# Mutational analysis of a minibinder against the antitoxin HicB

The binding site on Pseudomonas antitoxin HicB poses a mixed chemical problem. Acidic side chains and serines, which are costly to strip of water, share the surface with a tryptophan and leucines, and a binder must accommodate both kinds of group. All structures and binding effects described here are computed, and none has been tested by experiment.

Target sequence: MYQYPLDLHREPTGVWLSCPDIPEMSASGDTLPEALSEALDGMESALSLYVDQRRKIPQASVVPGHELLMRLPALTVAKIMLWNSLLEEGVSRAELARRLGCTRQVVDRLVDFLHASKIEQVERALAELGRRITLSIERTA

Starting minibinder, 66 residues: MRRRRSARDERHFRRYENRARRALRGARRGSEFGEEQARIYIEILARRFPPYAEETQELLDEFYRQ

Structure prediction before any mutation:
């Protein structure tokens, strides 16, 4: 589940957004729209810290009726799945690079939340770990 | 082993440093969430980015200033 609930905190000094599943995530502003405009940057920065610390990224909690959910870009979700799959399978980035026929630096970029990758490259990496991306499109309105 | 500043590490450090400084500004204005976020980021920066120890020490000094 990769729609993360966000908690809204109104303080005398401004508005903060936090994520109960990802304590390192925050966004802020003078108003809620300002805080929301920074939420993706705050989340991607927090997710990047998990890779730097070699920690598994927590799944999103399901909270029935929760009003504020953060929907991540598809590429970001794919990178979360790739990183967690490496940890679950016990596969180093060097070993994955060997399987893909590329450098370690290419693999580092595939799990780098602060780097724009092509979704096709992430898909190929996931396939080496026995994972396949399945997509569905829902009507928003 | 002495670590040099790679382009990737520089990009990541500056991103995290910017978030730490934003959190510190909130903390100085009395934000409880700003204080907690600053602590989280500065601790990670100190542990994970040794070539940036001087920059991180500046953040630590600011965090504990009264």
């Amino acid at each position: 589940m990769y729609q993360y609930p966000l908690d809204l905190h109104r303080e005398p000094t401004g508005v903060w957004l936090s994520c109960p599943d990802i304590p390192e995530m925050s966004a802020s502003g003078d108003t809620l729209p300002e805080a929301l405009s920074e939420a993706l940057d705050g989340m991607e920065s927090a997710l990047s810290l998990y890779v730097d610390q070699r920690r598994k990224i927590p799944q999103a909690s399901v909270v029935p009726g929760h009003e504020l959910l953060m929907r991540l870009p598809a590429l970001t979700v794919a990178k979360i799945m790739l990183w967690n799959s490496l940890l679950e399978e016990g596969v180093s980035r060097a070993e994955l690079a060997r399987r893909l026929g590329c450098t370690r630096q290419v693999v580092d970029r595939l799990v780098d939340f602060l780097h724009a990758s092509k979704i096709e490259q992430v898909e190929r990496a996931l396939a080496e770990l026995g994972r396949r991306i399945t997509l569905s499109i829902e009507r928003t309105a | 082993m002495r670590r040099r500043r790679s382009a990737r590490d520089e990009r990541h450090f500056r991103r995290y440093e910017n978030r730490a400084r934003r959190a510190l500004r909130g903390a100085r204005r009395g934000s409880e969430f700003g204080e907690e976020q600053a602590r989280i980021y500065i601790e990670i920066l100190a542990r994970r980015f040794p070539p940036y120890a001087e920059e991180t020490q500046e953040l630590l000094d600011e965090f504990y200033r009264q």

Two binder helices form the starting interface. On helix 1, Arg8, Arg11, Arg15, Arg19 and Arg22 pair with target carboxylates, while Tyr16 lies against target Ser48 and Leu49. On helix 2, Phe33 meets target Trp16, and Tyr41 and Ile44 meet target Leu49. All mutations are in the binder. Each variant is built on and compared with the reference, the best design so far, and its mutations carry forward only if it becomes the new reference.

(1) The model suggests that R11N/R22F/Y41F leaves affinity much lower than before. Binder positions 11 and 22 lose salt bridges to target Asp112 and Glu38, and position 41 loses the hydroxyl that bonded to the backbone of target Glu24. Both new phenylalanines settle against target Trp16 and the binder shifts. The added packing apparently cannot replace the polar contacts.

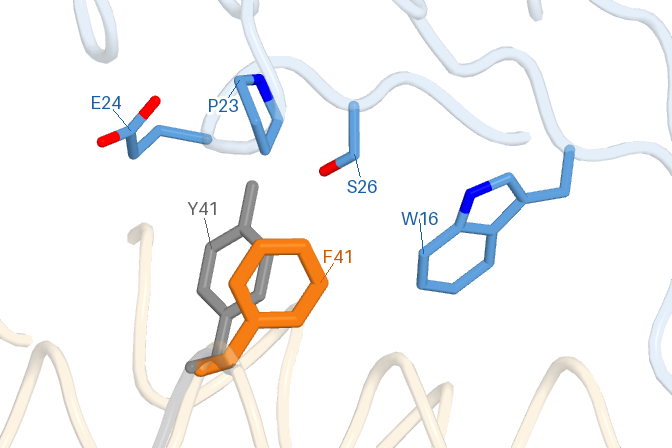
Y41F near target Trp16, Glu24 and Ser26, with the old binder laid onto the new pose, the old side chain gray, the new one orange and target residues blue. Each close-up shows one of several predicted models, with close polar atoms joined by dashes; the discussion ignores those that don't recur across predictions.

(2) With G26F/E32P, predicted binding improves, and this variant becomes the reference. Where glycine made no stable contact, binder Phe26 now covers target Thr13, Trp16, Ser28 and Gly29. Binder Pro32 gives up a backbone hydrogen bond to target Glu11. The ring plausibly fills unused space, although proline may also help by stiffening the start of helix 2.

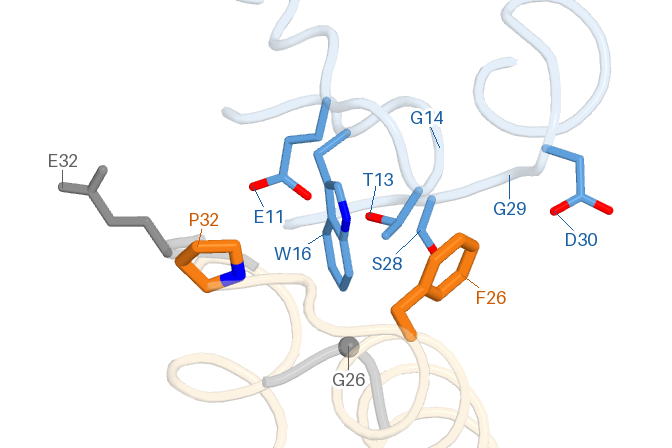
G26F/E32P with target Glu11, Thr13, Trp16, Ser28 and Gly29.

(3) The Y16T/R29E/G34F variant shows far poorer predicted binding. Binder Thr16 lacks tyrosine's hydrogen bonds to target Ser45 and Ser48 and its contact with Leu49. Charge reversal at binder position 29 removes a salt bridge to target Asp30 and puts an acid near target Glu11. Binder Phe34 gains packing against target Glu11 and Trp16, but the pose changes and binder Arg11 loses its partners.

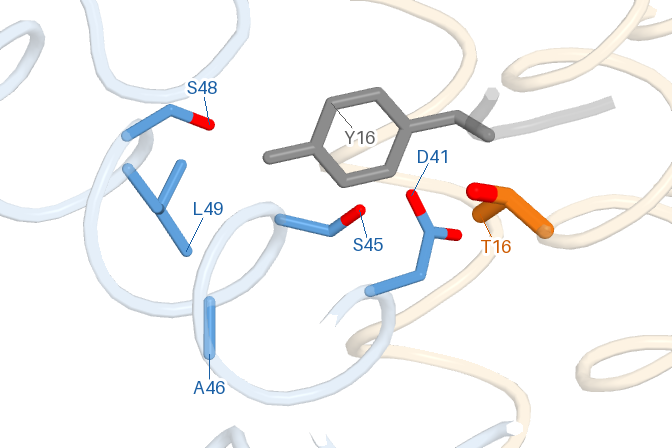
Y16T beside target Ser45, Ser48 and Leu49.

(4) Set against the reference, R11K/F33D/I44L is predicted to underperform by a wide margin. Binder Lys11 retains contact with target Leu114 but loses the Asp112 salt bridge. Binder Asp33 loses contact with target His9 and brings a negative charge close to target Glu11, probably causing repulsion. Binder Leu44 meets target Leu49 as isoleucine did.

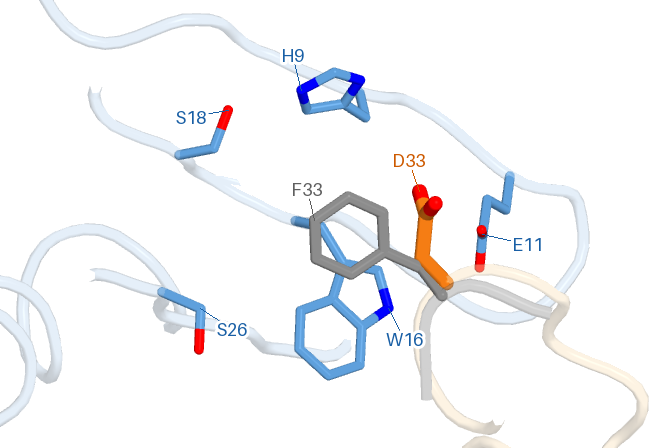
F33D among target His9, Glu11 and Trp16.

(5) What R19Q/A23N does to predicted binding is essentially nothing, so the reference stands. Binder Gln19 gives up a salt bridge to target Asp41 and a hydrogen bond to the target Ser26 backbone, while binder Asn23 only grazes target Ser28. Binder Arg19 may be dispensable, perhaps because other arginines serve the same acidic patch.

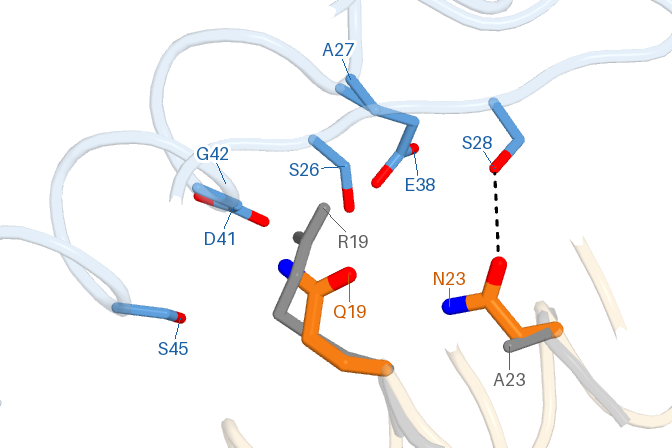
R19Q/A23N facing target Ser26, Ser28 and Asp41.

(6) The expected effect of H12R/N18R is to reduce binding. Binder Arg12 and Arg18 form new salt bridges to target Asp52 and Asp41, respectively. However, binder positions 11 and 12 both let go of target Asp112 and Leu114. Losing this loop seems to cost more than the added charge pairs return.

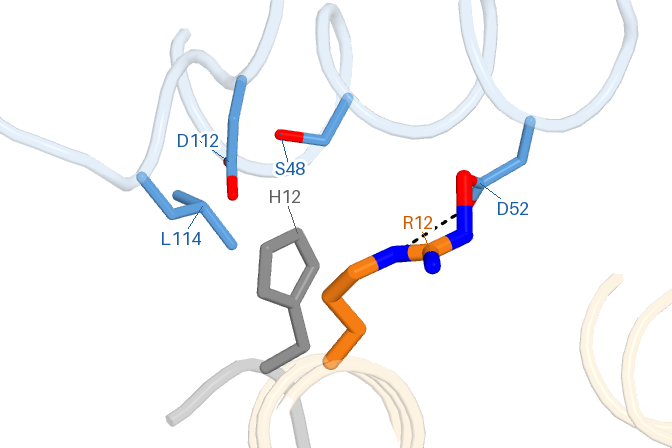
H12R with target Ser48, Asp52, Asp112 and Leu114.

(7) The model suggests that R22L/F33H leaves affinity lower than before. Binder Leu22 still touches target Ser28 but cannot reproduce arginine's hydrogen bonds to it or the salt bridge to target Glu34. Binder His33 preserves ring packing against target His9 and Trp16 and bonds to Glu11, making position 22 the likelier source of the loss.

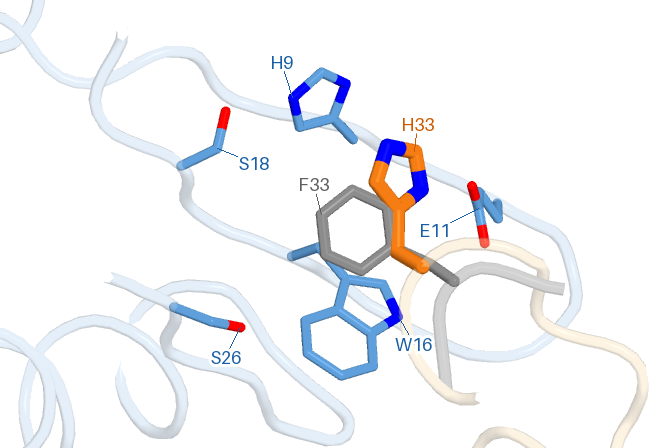
F33H beside target His9, Glu11 and Trp16.

(8) With R11L/Y16T, computed binding suffers severely. Binder Leu11 keeps none of arginine's contacts with target Asp112 and Leu114, and binder Thr16 scarcely reaches target Ser45. Helix 1 thus loses two neighboring attachments, whose separate costs cannot be resolved.

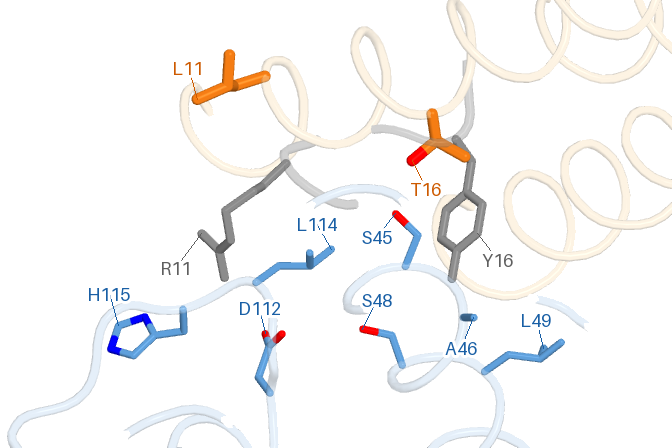
R11L/Y16T with target Ser45, Leu49, Asp112 and Leu114.

(9) The Y16M/R48K variant shows much poorer modeled binding. Binder Met16 only brushes target Ser45 and Leu49, suggesting that a flexible hydrophobic chain is a poor substitute for the phenol ring. Binder Lys48 stays against target Asp52 but, despite its charge, loses that salt bridge as well as contact with target Leu49.

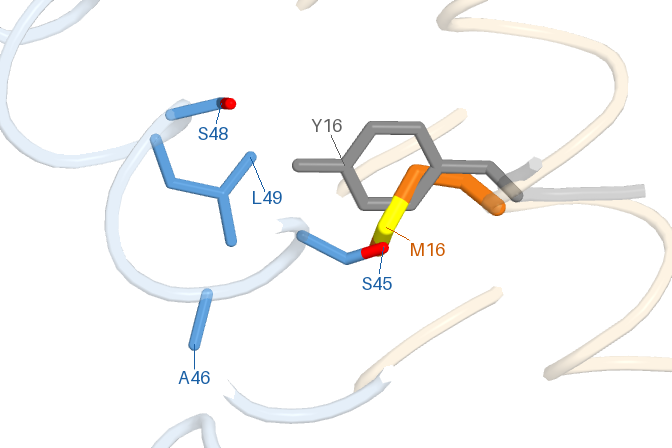
Y16M near target Ser45, Ser48 and Leu49.

(10) Set against the reference, H12R/N18R/F33H is predicted to outperform it and takes its place. Binder Arg12 engages target Ser48 and Asp52 while keeping contact with Leu114, and binder Arg18 pairs with target Glu38 and Asp41. Binder His33 stays on target Trp16 and adds a hydrogen bond to Ser26. Only F33H separates this design from variant 6, so it helps in this background, although it accompanied a loss in variant 7. Its new bond may seat the binder in a way that suits both arginines.

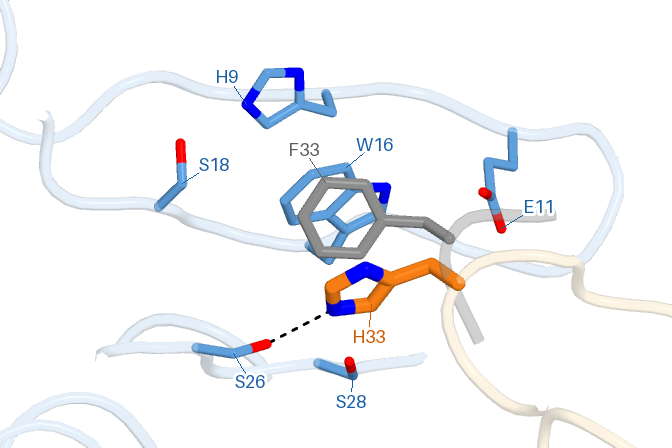
F33H with target Trp16, Ser26 and Ser28.

(11) What Y16V/Q37T does to predicted binding is reduce it sharply. Binder Val16 loses tyrosine's hydrogen bond to the target Ser45 backbone and its packing against target Leu49 and Leu114. Binder position 37 trades target Ser26 for Trp16. As with threonine at position 16, the small branched side chain appears to lack the necessary reach.

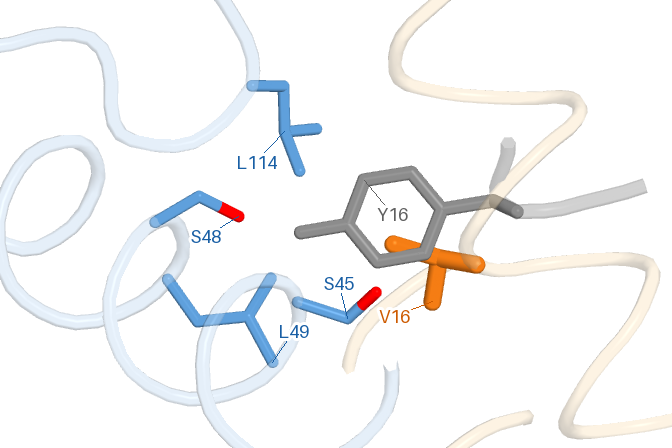
Y16V facing target Ser45, Leu49 and Leu114.

(12) The expected effect of R22K/I44V is to weaken binding greatly. Binder Lys22 keeps a hydrogen bond to the target Ser28 backbone but forfeits salt bridges to target Glu34 and Glu38. Binder Val44 still meets target Leu49, with a smaller side chain. Conserving charge at position 22 does not conserve its contacts, which may explain part of the decline.

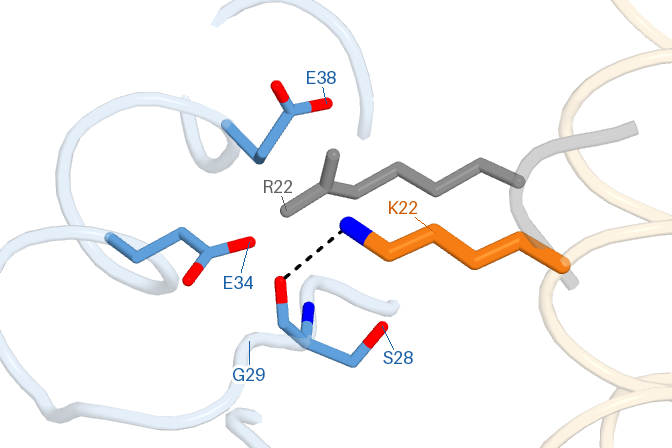
R22K near target Ser28, Glu34 and Glu38.

(13) The model suggests that F26V/Q37H leaves affinity far lower than before. Binder Val26 contacts target Trp16 instead of Ser28 and Gly29, while binder His37 gains a hydrogen bond to target Ser26. The binder moves, and its Arg12, Tyr16 and Arg18 each lose a polar contact. A local gain seems to be outweighed by disruption along helix 1.

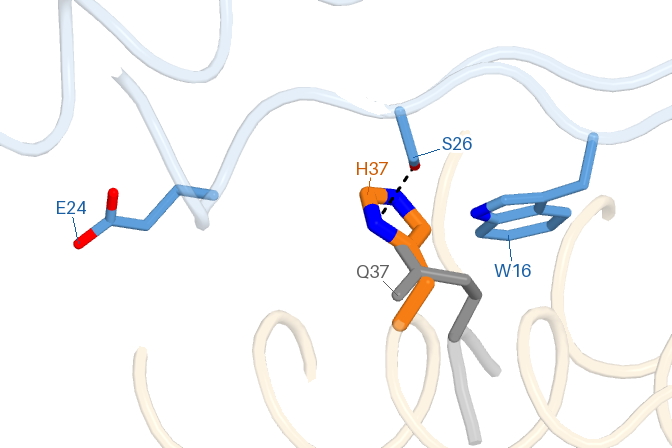
Q37H beside target Trp16, Glu24 and Ser26.

(14) With R8L/P32Y, predicted binding suffers heavily. Binder Leu8 cannot form the salt bridge that arginine now makes with target Asp112, and binder Tyr32, like proline, has only marginal contact with target Glu11. The lost charge pair is a plausible cause, but removing proline could also alter the start of helix 2.

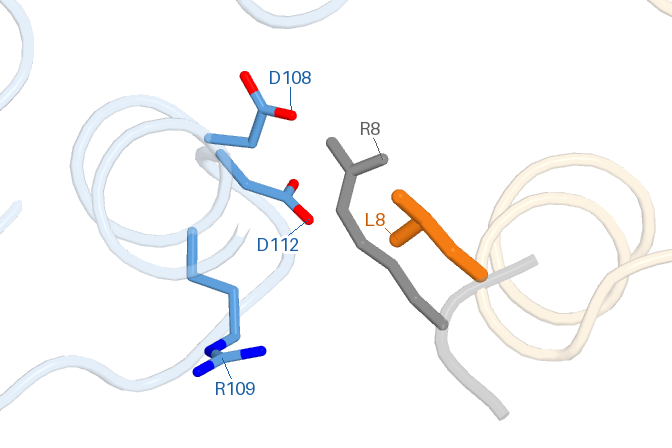
R8L near target Asp108, Arg109 and Asp112.

(15) The R22H/A23Y variant shows better predicted binding and becomes the reference. Binder His22 gives up its salt bridges but keeps the bond to the target Ser28 backbone and lies against target Ser28 and Glu38. Binder Tyr23, replacing an alanine with no stable contact, covers target Ser26 and Ser28 and bonds to both the backbone and side chain of Ser26. Because variant 12 loses the same salt bridges and fares badly, tyrosine probably supplies compensation, though neither mutation is tested alone.

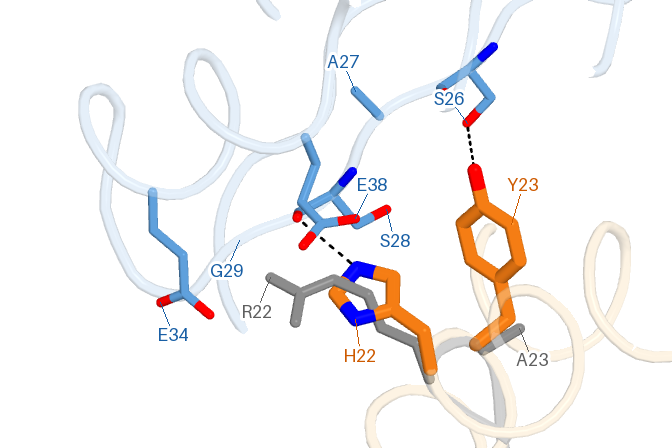
R22H/A23Y with target Ser26, Ser28, Glu34 and Glu38.

(16) Set against the reference, R8Q/R11H/R29K is predicted to roughly match it and is not retained. Binder Gln8 replaces the salt bridge to target Asp112 with a hydrogen bond. Binder His11 bonds to the target Leu114 backbone, where arginine had become peripheral, and binder Lys29 preserves the pairing with target Asp30. These positions appear tolerant when polar contacts survive.

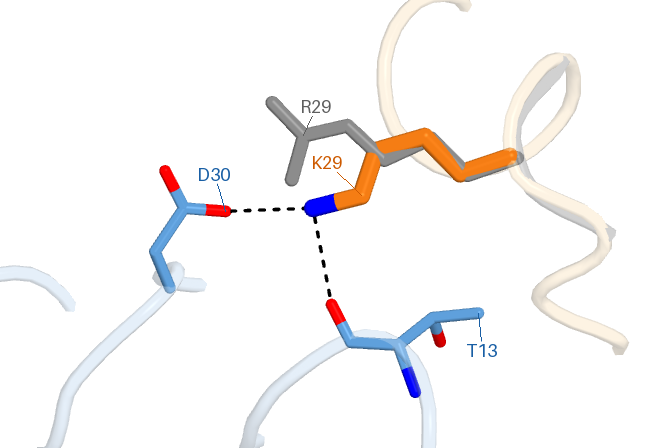
R29K beside target Thr13 and Asp30.

(17) What R15K/R29M/R48M does to computed binding is lower it steeply. Binder Lys15 holds target Asp41 but no longer Glu44. Binder Met29 and Met48 still touch the target, yet lose salt bridges to its Asp30 and Asp52. Removing charge pairs at three separate places probably has a cumulative cost.

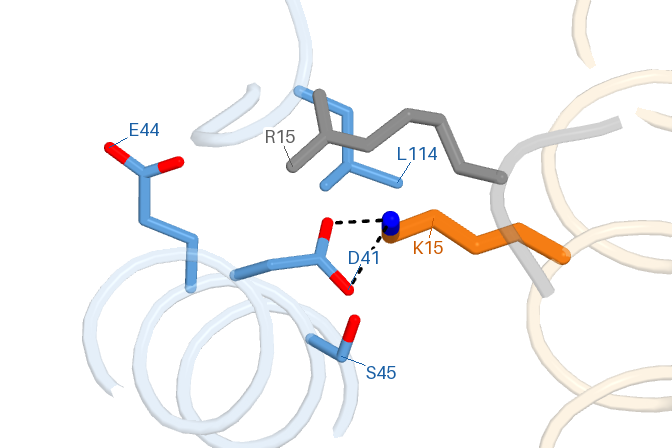
R15K with target Asp41, Glu44 and Leu114.

(18) The expected effect of R18Q/F26W/S31N is a large reduction in binding. Binder Gln18 loses the salt bridges to target Glu38 and Asp41, and binder Asn31 loses the hydrogen bond to target Glu11. Binder Trp26 lies against target Gly14, Trp16 and Ser28, but the larger ring apparently does not offset these losses.

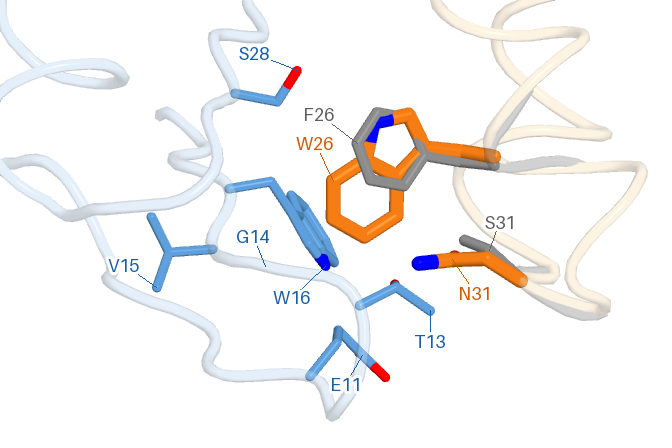
F26W/S31N near target Glu11, Gly14, Trp16 and Ser28, with the old binder laid onto the new pose.

(19) The model suggests that A27L/R48L leaves affinity lower than before. Binder position 27 has no lasting target contact as either residue, whereas binder Leu48 loses the salt bridge and close packing with target Asp52. Position 48 is the likelier cause, though an effect of Leu27 on the binder's fold remains possible.

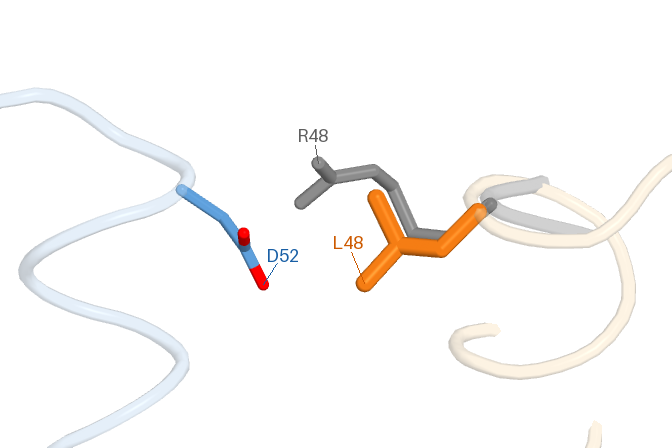
R48L beside target Asp52.

The best design overall is variant 15, which carries H12R/N18R/R22H/A23Y/G26F/E32P/F33H. It is predicted to bind far better than the starting design, and its interface is modeled with confidence.

Final sequence: MRRRRSARDERRFRRYERRARHYLRFARRGSPHGEEQARIYIEILARRFPPYAEETQELLDEFYRQ

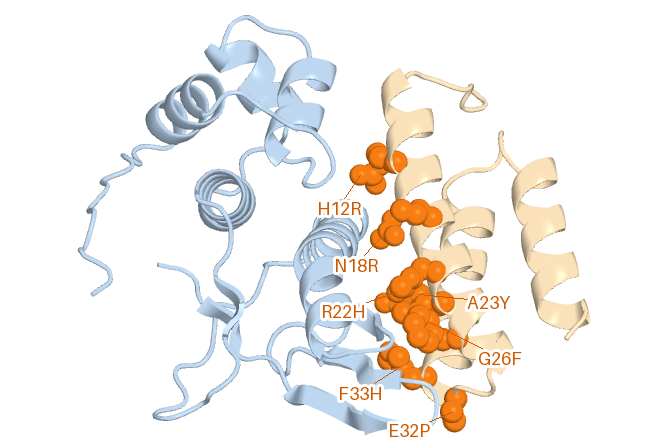
The final complex, with the target pale blue, the binder pale orange and side chains that differ from the start as orange spheres.

Against HicB, the predictions favor a row of arginines facing the acidic surface. Binder Arg8 and Arg12 reach target Asp112, binder Arg12 and Arg48 pair with target Asp52, and binder Arg15 and Arg18 together cover target Glu38, Asp41 and Glu44. Binder Arg19 joins them but appears replaceable, and positions 8, 11 and 29 can accept polar substitutes that keep suitable contacts.

Along the target's strands and loops, the predictions favor rings, often ones that can also form hydrogen bonds. Binder His22, Tyr23, Phe26 and His33 cover target Trp16, Ser26, Ser28 and Gly29, with binder Ser31 bonding to target Glu11 and binder Pro32 near the start of helix 2. They also favor keeping binder Tyr16, Gln37 and Ile44, since every variant replacing one fares much worse. Mutations come in groups, so these preferences are inferences. The changes to avoid are replacing binder Tyr16 with smaller side chains, placing acids near target Glu11, exchanging salt-bridged arginines for hydrophobic residues, and assuming that lysine will keep arginine's contacts.